Interviewer: A phenylalanine on one of the target's strands meets several side chains of our nanobody binder at once. The target is a secretion system C-terminal sorting domain-containing protein from the Bacteroidota/Chlorobiota group.

Its sequence is: MLPKEFALEQNYPNPFNPITTIKYDLPVDSRVSLVVFNILGQEVVMLANGEQKAGYRSVEWNASNVASGVYFYRLEACNFTSVKKLLLLR

The starting nanobody is: QVQLVETGGGLVQPGGSLRLSCTASGFTSPYTVMNWVRQAPGKGLEWLSSIDSLDGEILYADSVKGRFTISRDNAKNTLYLQMNSLQPDDTAVYFCAKVDIDYSGNLFAYWGQGTQVTVSS

How do they fit together?

Designer: That residue, Phe72, belongs to a hydrophobic target surface that includes Phe37, Ile39, Leu40, Val70, Val83 and Leu87, with Arg74 and Lys85 adding positive charge. The binder covers it with its three CDR loops and part of its framework. All structures and outcomes here are computed, so experiments might show something different. Each mutant is compared with the best design so far, the template.

Interviewer: Leu107, in the binder's CDR3, rests against target Phe37, Phe72 and Val83. Rank leucine 107 to tyrosine against the template: which binds more strongly?

Designer: The template, by a wide predicted margin. The mutant has no reliable bound arrangement, so its contacts are unknown. A rigid ring with a polar tip probably fits this hydrophobic spot less well than leucine does.

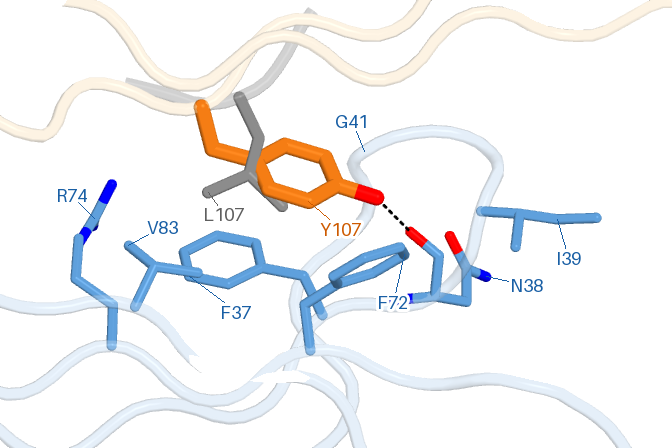
Leucine 107 to tyrosine, with the old side chain gray, the new one orange, and target residues including Phe37, Phe72 and Val83 blue. Dashes in these pictures mark polar contacts in a single prediction; the text follows the consensus of the predictions, so the two can differ.

Interviewer: Next door, binder Phe108 makes no consistent target contact. If phenylalanine 108 to tyrosine were built, would it beat the template?

Designer: Most likely, yes, and the predicted gain is large. Tyr108 has no consistent target contact either, but binder Asn35 in CDR1 now meets target Ile39. The added hydroxyl may act indirectly, by settling the binder's loops. This mutant becomes the template.

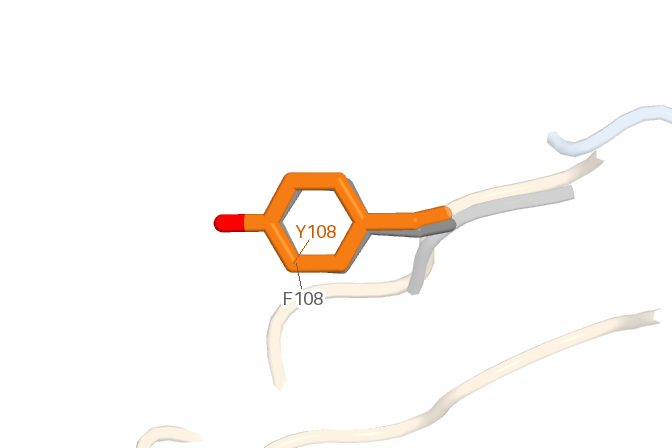
Phenylalanine 108 to tyrosine, with no target residue near enough to draw.

Interviewer: Ser104 in CDR3 only grazes target Thr81. Does serine 104 to glycine leave binding unchanged?

Designer: Yes, predicted binding is about the same. Glycine grazes Thr81 too, suggesting that the serine side chain adds little. The template keeps serine.

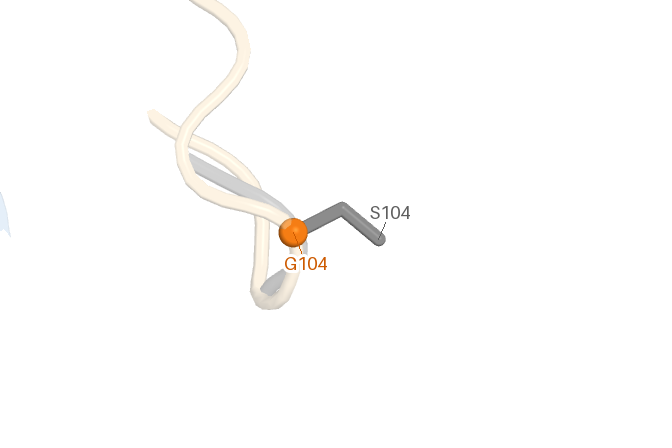
Serine 104 to glycine, with no target residue within drawing range.

Interviewer: Framework Trp47 lies against target Gly69, Val70 and Leu87. Should tryptophan 47 to tyrosine count as a gain-of-binding substitution?

Designer: No, it is predicted to lose a great deal of binding. Tyrosine keeps Gly69 and Val70 but loses Leu87. A single ring seems too small to span the patch that tryptophan's fused rings cover.

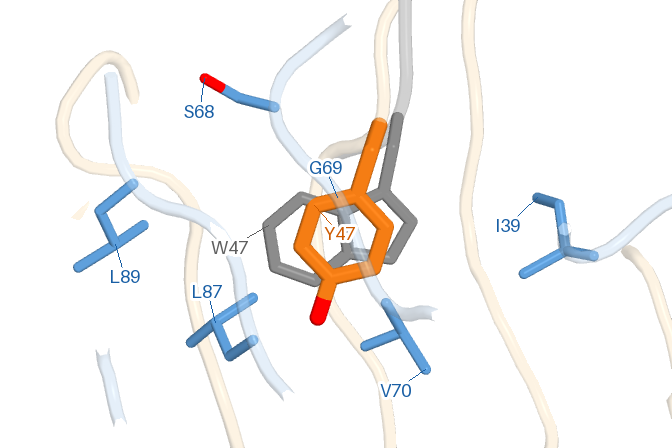
Tryptophan 47 to tyrosine, with target residues including Gly69, Val70 and Leu87.

Interviewer: In the current template, binder Leu107 touches target Phe37 and Phe72. Briefly, leucine 107 to tryptophan and binding?

Designer: It impairs predicted binding severely, and the mutant cannot be placed on the target with confidence. Taken with tyrosine, this suggests that there is little room for a large ring, even between aromatic partners.

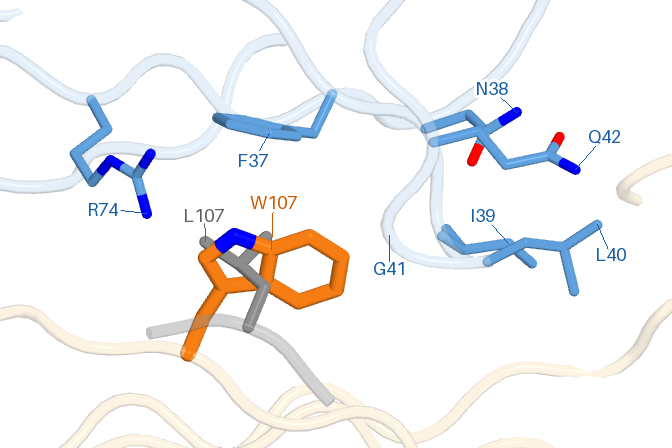
Leucine 107 to tryptophan, with target residues including Phe37, Ile39 and Arg74.

Interviewer: Val99 in CDR3 sits against target Ile39 and Phe72. Which binds more strongly, valine 99 to tryptophan or the template?

Designer: The template is expected to bind far more strongly. No dependable complex emerges for the mutant. Valine probably fills a tight space, where a much larger side chain would hold the surfaces apart.

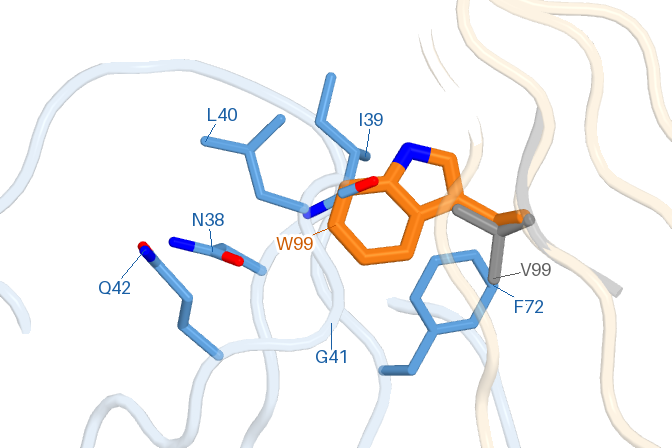
Valine 99 to tryptophan, laid onto the template's pose, with target residues including Ile39 and Phe72.

Interviewer: Asp52 in CDR2 lies against target Lys85 and forms a salt bridge with it. Would aspartate 52 to tyrosine, once built, outdo the template?

Designer: Probably not; it falls far short in the predictions, and how it would sit is uncertain. Tyrosine removes the negative charge that pairs with the lysine and also adds bulk. Either could be responsible.

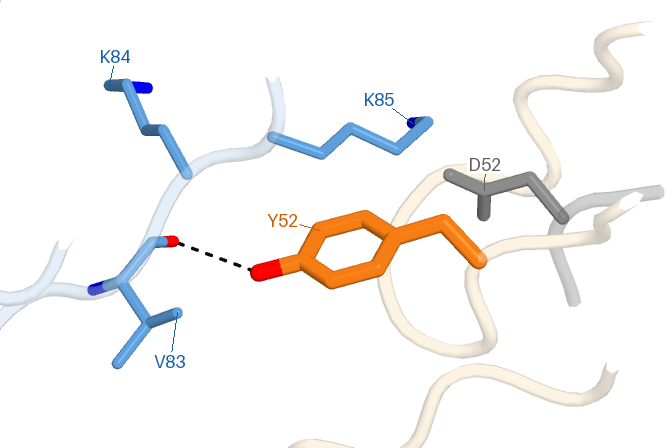
Aspartate 52 to tyrosine, with target Val83, Lys84 and Lys85.

Interviewer: Gly105 in CDR3 hydrogen-bonds through its backbone to target Arg74. Is binding unchanged by glycine 105 to leucine?

Designer: No, computed binding drops sharply. Yet the hydrogen bond survives, and leucine adds contacts with target Thr81, Ser82 and Val83, so the contacts don't explain the loss. Perhaps the loop needs a backbone shape that glycine adopts more easily.

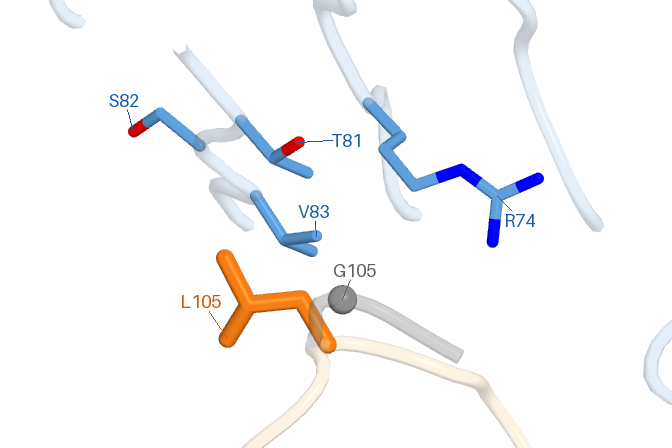
Glycine 105 to leucine, with target Arg74, Thr81, Ser82 and Val83.

Interviewer: Back to binder Trp47, over target Gly69, Val70 and Leu87. Is tryptophan 47 to methionine a gain?

Designer: No, it is a large predicted loss, with no trustworthy binding geometry. Methionine is hydrophobic and tyrosine aromatic, but neither replaces tryptophan, which points to its broad, flat surface as the useful feature.

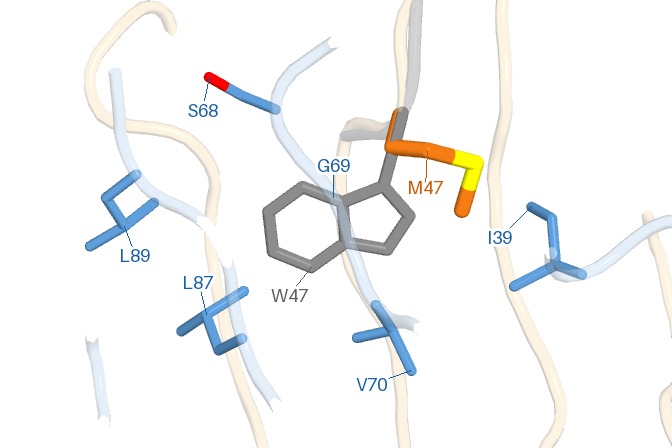
Tryptophan 47 to methionine, laid onto the template's pose, with target residues including Gly69, Val70 and Leu87.

Interviewer: Framework Leu45 has no lasting contact with the target. In short, what does leucine 45 to valine do to binding?

Designer: Nothing appreciable is predicted. Valine makes no lasting contact either, so the shorter side chain presumably costs the interface nothing. Leucine stays.

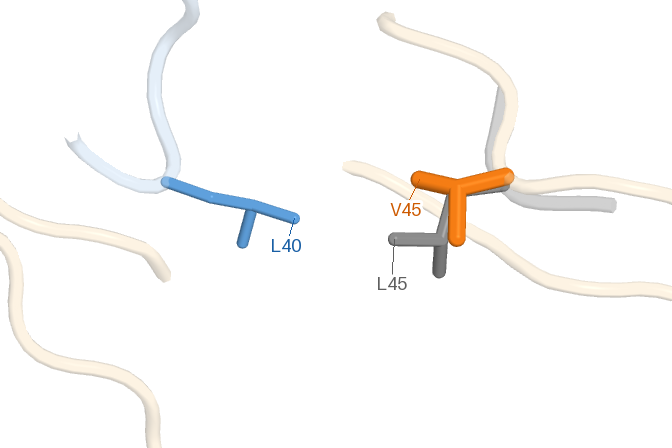
Leucine 45 to valine, with target Leu40.

Interviewer: Take binder Ser104 again, just brushing target Thr81. How does serine 104 to alanine rank against the template?

Designer: They look equivalent in the predictions, and the template stands. Alanine brushes Thr81 as serine and glycine do, so these small residues appear interchangeable here.

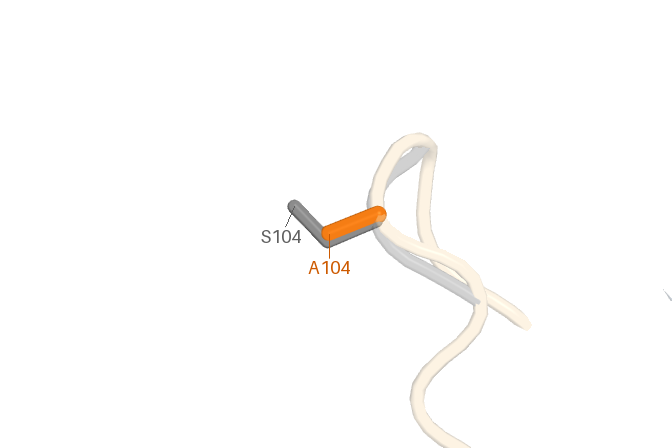
Serine 104 to alanine, with no target residue close enough to show.

Interviewer: Binder Val99 contacts target Ile39 and Phe72. Assuming valine 99 to phenylalanine were made, would it beat the template?

Designer: Probably not; its modelled binding is much weaker, and its position on the target is unresolved. Both aromatic replacements fare badly, which supports the idea that space here is limited.

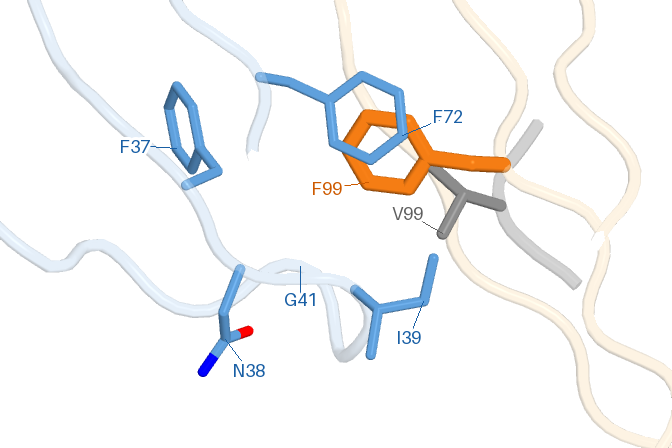
Valine 99 to phenylalanine, with target residues including Phe37, Ile39 and Phe72.

Interviewer: Binder Asp52 pairs with target Lys85. Does aspartate 52 to tryptophan leave binding where it is?

Designer: No, predicted binding falls steeply, with no convincing bound structure. Like tyrosine, tryptophan is both neutral and bulky, so lost charge and crowding still cannot be told apart.

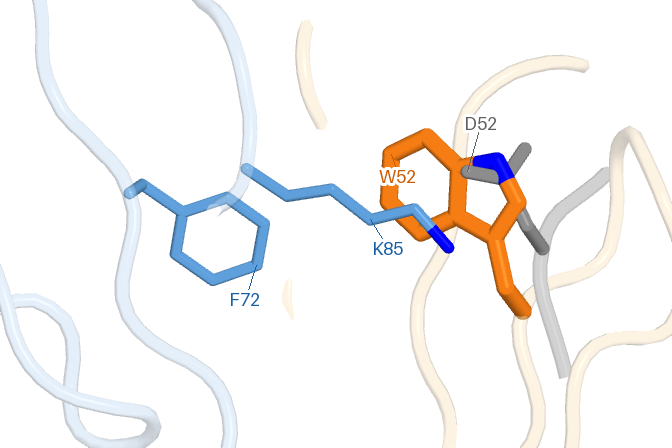
Aspartate 52 to tryptophan, with target Phe72 and Lys85.

Interviewer: Asn106 in CDR3 makes glancing contact with target Arg74. Does asparagine 106 to glutamine qualify as a gain?

Designer: No, it is predicted to be neutral. Glutamine carries the same amide on a longer arm and still only skims Arg74, so the extra reach apparently buys nothing. Asparagine remains.

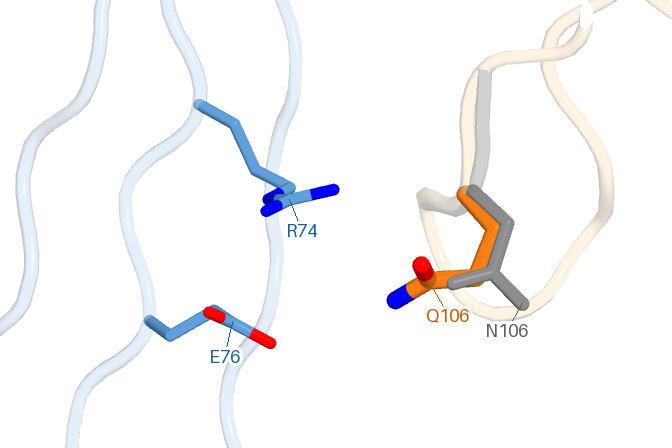
Asparagine 106 to glutamine, with target Arg74 and Glu76.

Interviewer: Ala109 in CDR3 leans on target Leu40. Briefly, alanine 109 to glycine and binding?

Designer: It improves predicted binding. In place of that packing contact, Gly109 forms a backbone-to-backbone hydrogen bond with Leu40, which lies in a target loop. Removing the methyl group may let the binder's main chain approach or turn enough to make the bond. The template now carries Gly109 along with Tyr108.

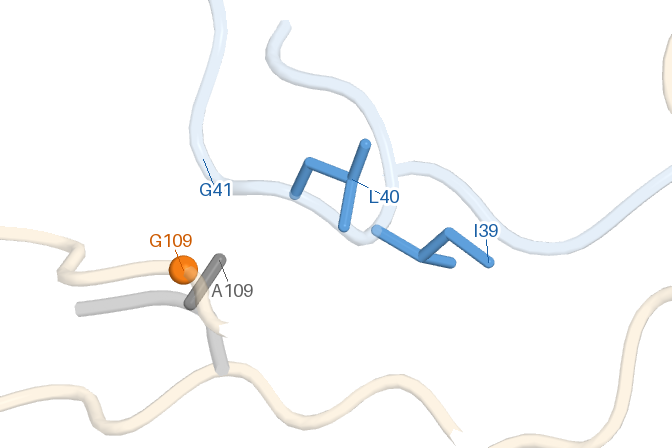
Alanine 109 to glycine, with target Ile39, Leu40 and Gly41.

Interviewer: Tyr31 in CDR1 only just reaches target Phe72 and Lys85. Rank tyrosine 31 to tryptophan against the template.

Designer: The mutant is predicted to be stronger. Trp31 lies against target Phe72, Val83, Lys84 and Lys85. The larger ring system probably covers strand surface that tyrosine leaves open, and lysines offer nonpolar stems as well as charged tips. Trp31 joins the template.

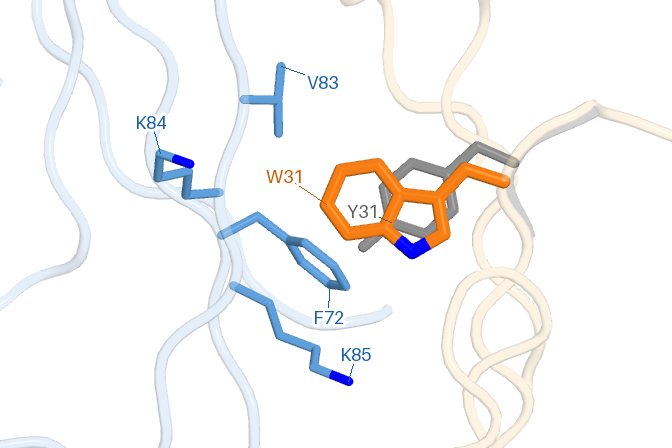
Tyrosine 31 to tryptophan, with target Phe72, Val83, Lys84 and Lys85.

Interviewer: Ile101 in CDR3 nestles against target Phe72 and Val83. If isoleucine 101 to arginine were built, would it bind better than the template?

Designer: Probably not; it is expected to fall far short. Arginine keeps Val83 but loses Phe72, and the hydrogen bond from binder Gly105 to target Arg74 disappears. Binder Asp52 gains packing against target Lys85, evidently without making up the difference. A long, positive side chain probably suits neither the hydrophobic patch nor the basic residues around it. Isoleucine stays.

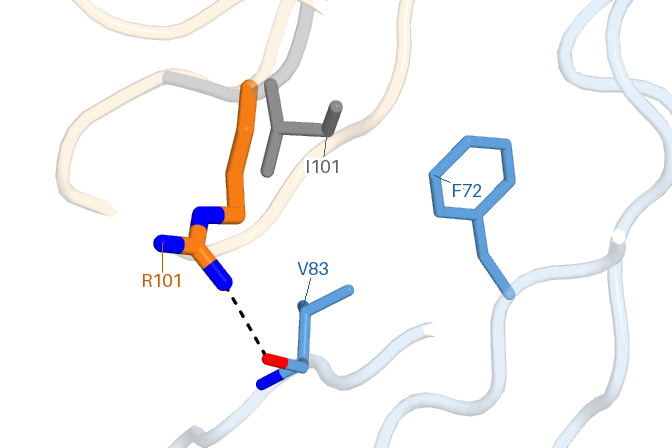
Isoleucine 101 to arginine, with target Phe72 and Val83.

Interviewer: Which design comes out best overall?

Designer: The one combining phenylalanine 108 to tyrosine, alanine 109 to glycine and tyrosine 31 to tryptophan. It is predicted to bind far better than the starting nanobody, and its interface is modelled with confidence.

Its sequence is: QVQLVETGGGLVQPGGSLRLSCTASGFTSPWTVMNWVRQAPGKGLEWLSSIDSLDGEILYADSVKGRFTISRDNAKNTLYLQMNSLQPDDTAVYFCAKVDIDYSGNLYGYWGQGTQVTVSS

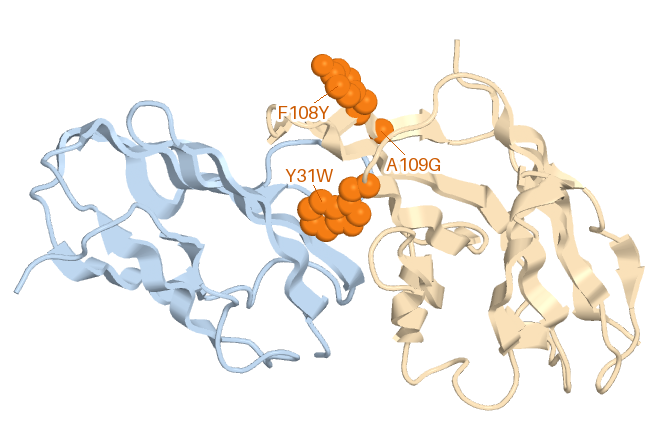
The whole final complex, with the target pale blue, the binder pale orange, and side chains that differ from the start as orange spheres.

Interviewer: So what does this target want from a binder?

Designer: The predictions favor compact, branched hydrophobic side chains at the center: binder Val99, Ile101 and Leu107 all meet target Phe72, and between them reach Ile39, Val83 and Phe37. Broad rings are favored elsewhere, with binder Trp31 over target Phe72 and Val83 through Lys85, and framework Trp47 over target Gly69, Val70 and Leu87. Binder Val33, Asn35, Leu59 and Trp111 add packing, though no mutant tests them.

On the polar side, the favored design pairs binder Asp52 and Glu57 with target Lys85, and uses binder Gly105 and Gly109 for backbone hydrogen bonds to target Arg74 and Leu40, respectively. Tyrosine is preferred over phenylalanine at binder position 108, apparently for an indirect reason, while modest substitutions at 45, 104 and 106 make little predicted difference.

In the binder, the predictions argue against large aromatics at 52, 99 and 107, smaller replacements for Trp47, leucine at 105 and arginine at 101. They favor added bulk at position 31, where the old side chain falls just short of the surface, and keeping the center compact and nonpolar.